Side-chain swaps in a nanobody against ApaG

The target is the Co2+/Mg2+ efflux protein ApaG from Marinagarivorans algicola.

Target sequence: MSDPTSAKDETTALSQAVTVSVQTRFLAEQSQPRANRFVYSYEITISNNSLVPVQLLHRHWLITEEADAPHPPSTQKVDGPGVIGQQPVIQPQQHYRYASGAVITTPIGTMTGHYDMQTLEGLSFKVSIPTFALIQAHKLH

Starting nanobody, numbered sequentially rather than by an antibody scheme: DVQLQESGGGLVQAGGSLRLSCAASGSDIKFFTTGWWRQAPGKEREFVARISFGGRITLADSVKGRFTISIDSAENTLALQMNRLKPEDTAVYYCFADMQRDYWGQGTQVTVSS

Modelled complex:
């Protein structure tokens, strides 16, 4: 028997059971600092620690560039279906890993966001992506 | 704003070769994760080949040893060299580019007859 509280608990549990980790790398060879072009790769691992298959339907990114005088801070939204052209179904206790990139016009930025996910039976939930920095290693202090 | 246009598709006999090209405009393609996906009738779009950030090349198992992916930075084009084609390779092939946003070409038909 299902009730509104039980359905809300189920989506909350799913959102917590699907976890995201990120590794980033500055791509010096693809960057042009003198032209305000800073390129990073990010590798995402999405782990389905639930008991049901889940499908990634949409990605939602917020990319923030810190100010670097005379350039003001800026924010950019990126929304789209899937990731790298796919809407993977991630089986219980499995993971999906992919890499993509970001270009920012100042030396330092951040990315954050979420995925819209759905069970195969049509239950929708969101999975948060932890905020991560787009920063060169030597600038970490 | 990036635009992608494929060319080079067509009809070929099994065992033959084709070279697909994808011309990019609006941005420098070498700064994207780029690749080729394909879709056969009644099937989901499937991954074929990719050049990721940093130049790493990944090929689907079904095409390893037969297909080669490359970028010509001077021409701003992505290429897929397809050798020893099989009837199972018949599909619409799509050029794909990703940097923050997804960009897809319109697709080019490849038909491999037995």

All structures and binding outcomes here are computer predictions, not measurements.

1. Would the F53->L, D102->Y mutant hurt the nanobody's grip on the target? Result: Yes, predicted binding weakens. In the parent sequence, F53 in CDR2 rests against target L27, S41, S100 and G101, while D102 in CDR3 forms a salt bridge with target R59. Tyrosine cannot supply that charge, but the mutant has no reliable pose, and either swap could be responsible.

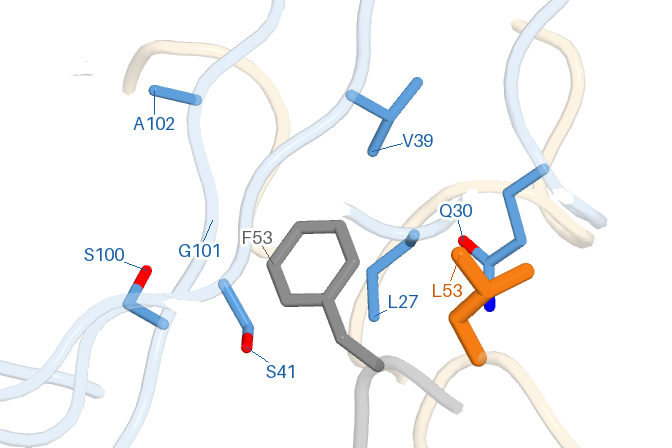
F53->L overlaid on the earlier pose, with the old side chain gray, the new one orange, and target residues including L27, S41 and S100 blue. Only one of the repeated predictions is pictured each time, with dashes for its possible hydrogen bonds; some don't hold up in repeat predictions, and the text doesn't count them.

2. What does F53->A do to binding? Result: It leaves predicted binding about unchanged and is not kept. Alanine gives up the ring's packing and only grazes target Q30, which suggests that the ring contributes little overall.

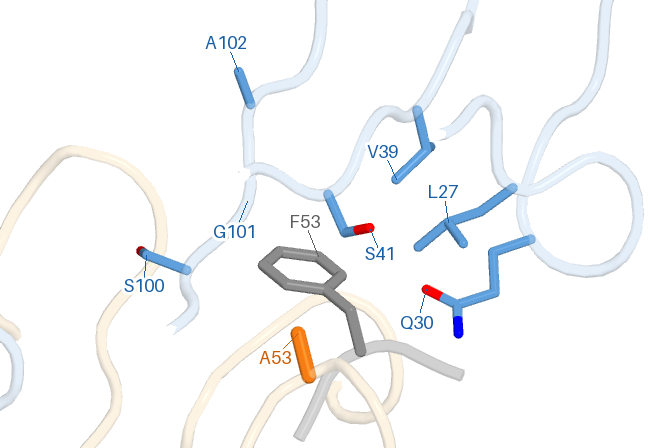
F53->A with target L27, Q30, S41 and S100.

3. How does the R50->Y, F53->M mutant fare against the parent sequence? Result: About equally in the prediction, so neither swap stays. Tyrosine lies against target I84, which arginine only brushed. Methionine preserves the contacts with target S41, S100 and G101 but loses L27.

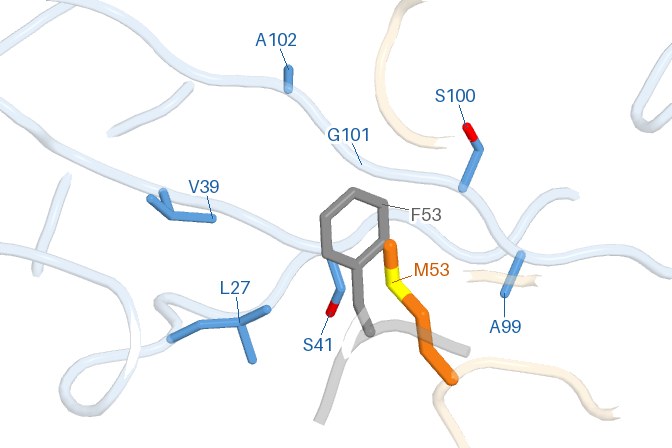
F53->M with target L27, S41, S100 and G101.

4. Would F53->I loosen the nanobody's hold? Result: No, it improves predicted binding, and this mutant becomes the parent sequence. Isoleucine meets target L27, S41 and S100, as phenylalanine did, but not G101. Its compact, branched shape may fit this patch better, though the contacts alone do not explain the gain.

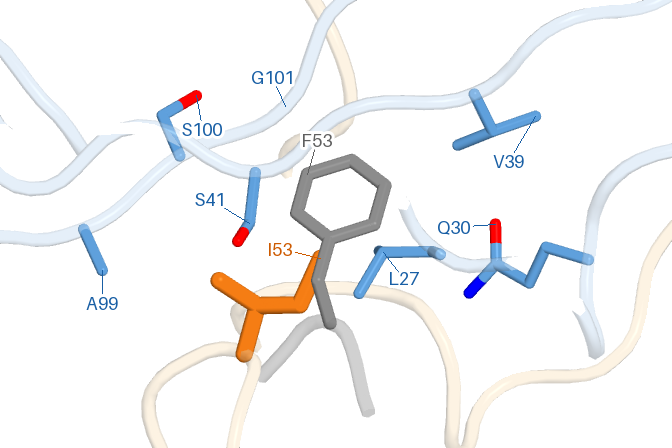
F53->I with target L27, S41 and S100.

5. What do I53->K and F96->I together do to binding? Result: They greatly impair predicted binding and are discarded. In the parent sequence, I53 sits against target L27, S41 and S100, and F96 covers target I84 and G85. The mutant cannot be placed with confidence. Burying a charge, losing the aromatic ring, or both may be costly.

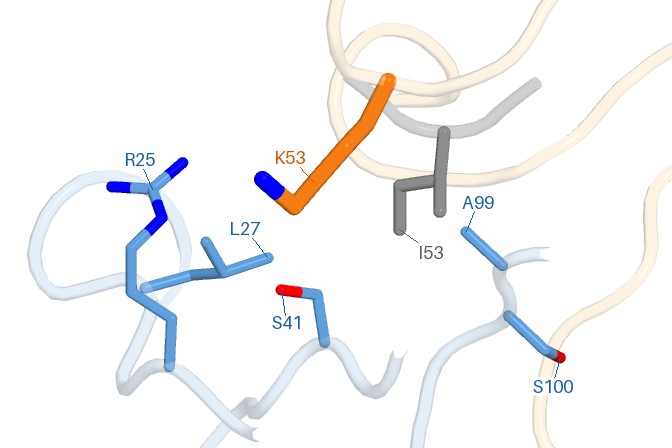
I53->K with target R25, L27, S41 and S100.

6. Can you say how the R50->Y, D102->G mutant compares with the parent sequence? Result: It is predicted to fare far worse. Binder R50 by now leans on target I84 and hydrogen-bonds to Q86, while binder D102 pairs with target R59. No dependable pose emerges for the mutant. Tyrosine 50 was tolerated earlier, which casts suspicion on the glycine, although that was in a different background.

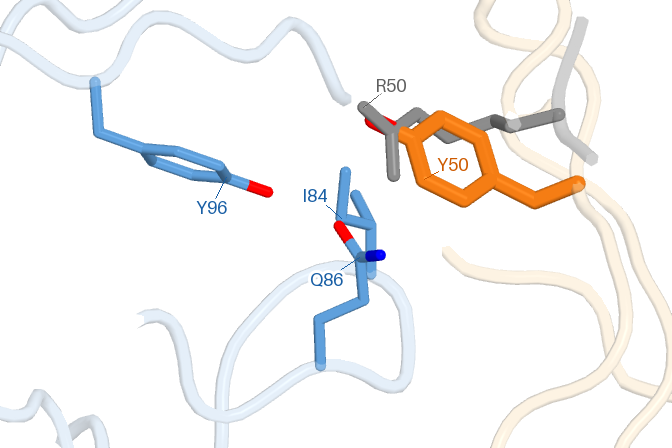
R50->Y with target I84, Q86 and Y96.

7. Would D102->I alone hurt the grip? Result: Yes, predicted binding weakens sharply, and the pose becomes uncertain. Isoleucine cannot replace aspartate's salt bridge to target R59. Every mutant lacking D102 has lost ground, so this charge pair probably anchors the interface. The aspartate stays.

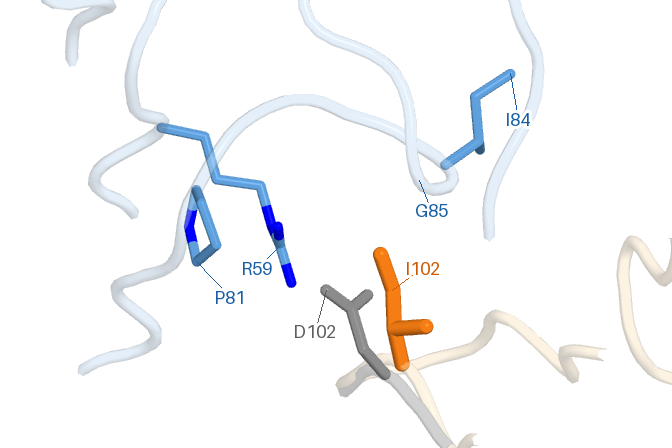
D102->I overlaid on the earlier pose, with target R59, P81, I84 and G85.

8. What happens to binding with S52->D and M99->Q? Result: Predicted binding is enhanced, and both swaps join the parent sequence. Serine 52 had no steady contact, and aspartate only skims target A99. Methionine 99 lay against target V39, G101 and V103; glutamine keeps V103 and hydrogen-bonds through its own backbone to target Y42 and S100. The backbones of binder I53 and D98 also gain hydrogen bonds, while some packing elsewhere disappears. The loops may be settling differently, but neither swap can take sole credit.

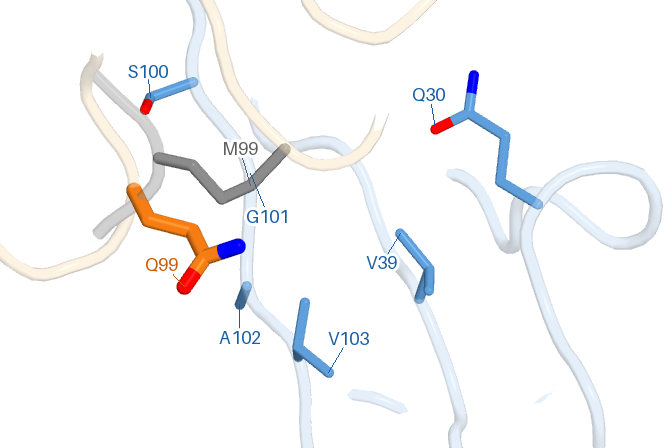
M99->Q with target V39, S100, G101 and V103.

9. How does the D52->N, R101->L mutant fare? Result: Worse in the prediction, so it is dropped. Asparagine, like aspartate, hardly reaches target A99. Leucine keeps arginine's packing against target V78 but cannot hydrogen-bond to the backbone of target K77. Binder T33 and D98 lose hydrogen bonds too, while Q100 gains one, so the cause remains open.

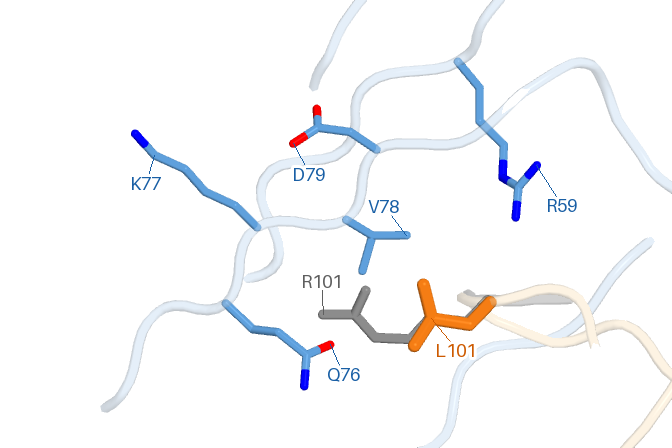
R101->L with target Q76, K77 and V78.

10. Would Q100->P weaken the hold? Result: No, predicted binding holds steady, and the swap is not adopted. Glutamine touched target I63, V78 and A102. Proline nestles against target W61, I63 and V78, and its backbone accepts a hydrogen bond from R59. Hydrogen bonds lost at binder T33 and D98 may offset this hydrophobic fit.

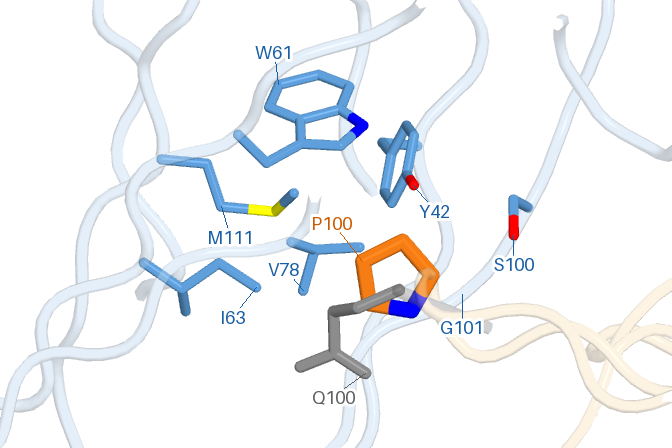
Q100->P with target W61, I63 and V78.

11. What does K30->R do to binding? Result: Predicted binding is essentially unchanged, and lysine remains. Both positively charged side chains make only glancing contact from CDR1 with target Q30. Binder I53 loses its backbone hydrogen bond to that residue at no evident cost.

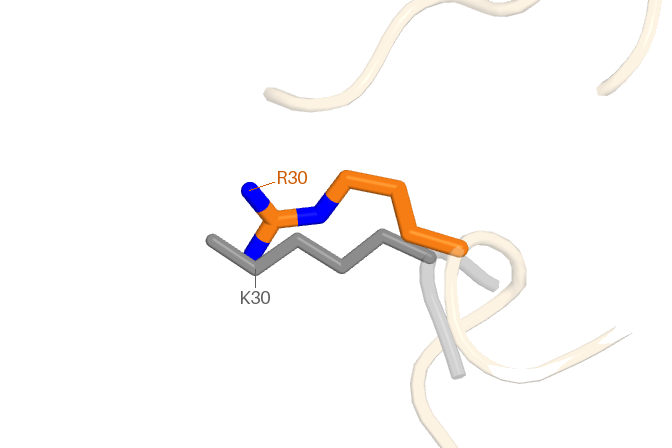
K30->R, with no target residue close enough to be drawn.

12. Could you describe how the G54->S, R101->K mutant fares? Result: About equally in the model, so the parent sequence stands. Position 54 trades faint contact with target R25 and L27 for faint contact with S41. Lysine loses the bond to the target K77 backbone and merely brushes R59 and V78. That bond thus seems dispensable, at least when the positive charge remains.

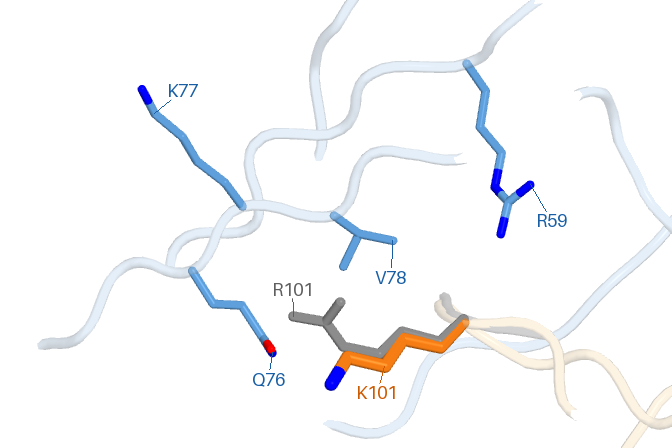
R101->K with target R59, K77 and V78.

13. Would F31->T hurt the grip? Result: No, predicted binding improves greatly, and the swap is carried forward. Phenylalanine pressed against target Q30, V39 and R37; threonine keeps the first two. Binder T33 and W37 gain packing against target I84 and G85 respectively, and binder R50 bonds to target Q86, though binder I53 and W104 lose contacts. The smaller side chain may let the nanobody seat better.

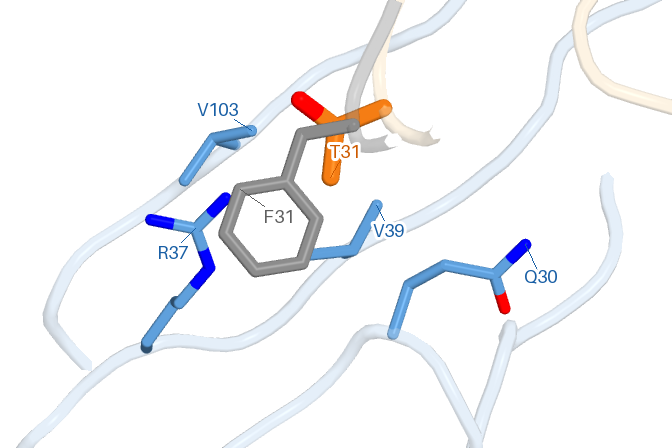
F31->T with target Q30, R37 and V39.

14. What does Q100->P do in this new parent sequence? Result: It leaves predicted binding about the same, and glutamine stays. Proline keeps target I63, exchanges A102 for W61 and V78, and bonds through its backbone to R59. Neighbouring binder Q99 loses its bond to target Y42, so gains and losses may again cancel.

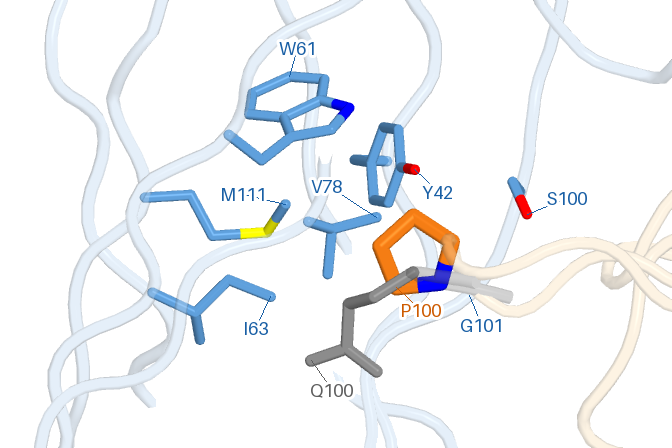
Q100->P with target Y42, W61, I63 and V78.

15. How does T58->E compare with the parent sequence? Result: It is predicted to fare about equally and is left behind. Neither threonine nor glutamate makes lasting contact with the target, which probably explains why the added charge matters so little.

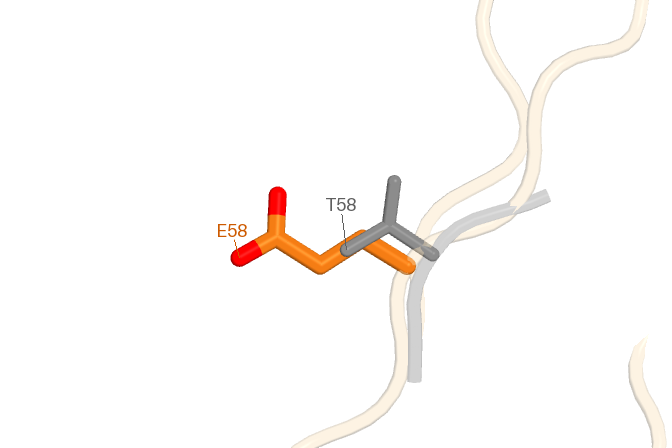
T58->E, with no target residue near enough to be drawn.

16. Would K30->R with G54->L loosen the hold? Result: No, predicted binding improves, and both swaps are kept. Arginine settles against target Q30, which lysine only grazed. Leucine reaches target A99, where glycine had no steady contact, and binder Q100 gains a backbone-to-backbone hydrogen bond with target G101. Since K30->R alone was neutral earlier, leucine's added nonpolar surface is a plausible contributor, but it is not tested alone.

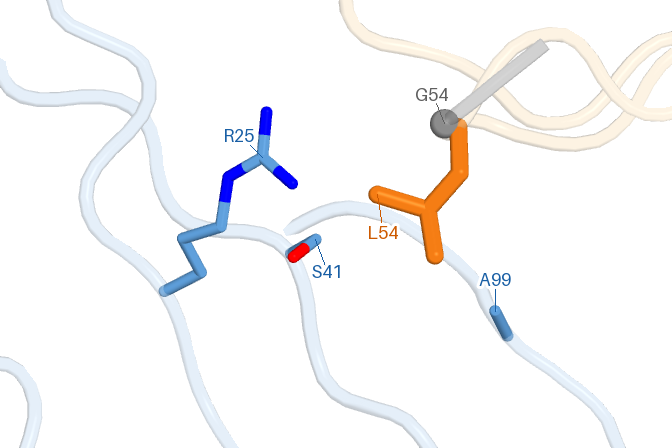
G54->L with target R25, S41 and A99.

17. What do L54->G and Q99->F do to binding? Result: They severely impair predicted binding and are rejected. Glycine gives up the packing against target A99 and scarcely reaches R25. Phenylalanine lies against target G101, A102 and V103, but glutamine's backbone bonds to target Y42 and S100 are gone. The bulky ring may displace the loop, though its effect cannot be separated from the loss of leucine.

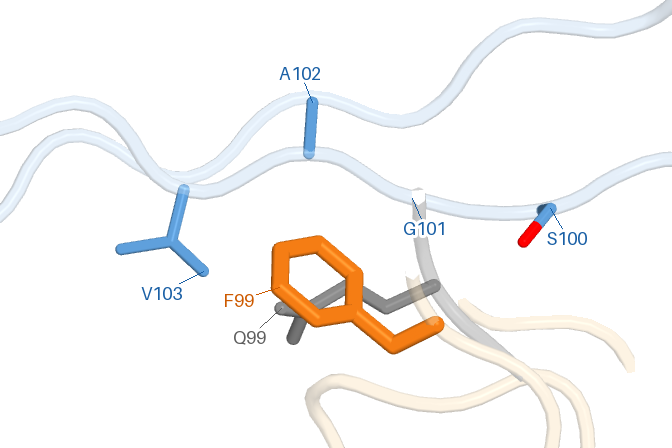
Q99->F with target S100, G101, A102 and V103.

The best design overall is mutant 16, which carries K30->R, F31->T, S52->D, F53->I, G54->L and M99->Q. It is predicted to bind far better than the starting nanobody, with a confidently modelled interface.

Final sequence: DVQLQESGGGLVQAGGSLRLSCAASGSDIRTFTTGWWRQAPGKEREFVARIDILGRITLADSVKGRFTISIDSAENTLALQMNRLKPEDTAVYYCFADQQRDYWGQGTQVTVSS

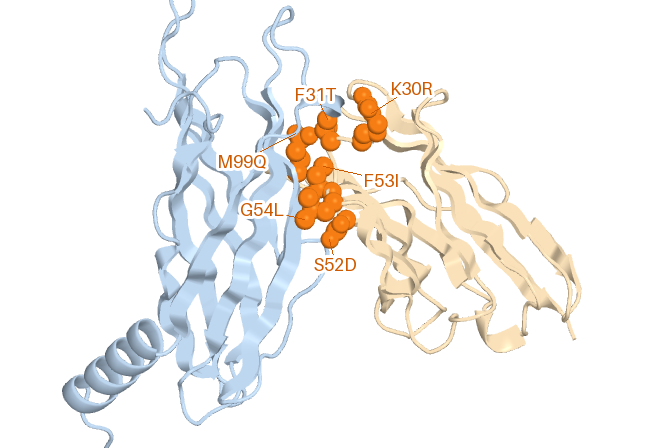
The final complex, with the target pale blue, the binder pale orange, and side chains that differ from the start as orange spheres.

So what does this target want from a binder? The predictions favor aspartate at binder position 102, facing target R59, which also pairs with binder D98. In the same loop they favor glutamine at 99, whose backbone bonds to target Y42 and S100. Position 100 accepts glutamine or proline, and 101 appears to accept arginine or lysine.

In the other binder loops, the predictions favor threonine over phenylalanine at 31 and isoleucine at 53, each supported by a single swap. Arginine at 30, aspartate at 52 and leucine at 54, like glutamine at 99, show gains only as members of pairs. Binder T33, W37, R50 and F96 surround target I84, and binder R56 forms a salt bridge with target E43.

The clearest thing to avoid is removing the charge at binder position 102. The predictions also disfavor lysine 53 with isoleucine 96, asparagine 52 with leucine 101, and glycine 54 with phenylalanine 99.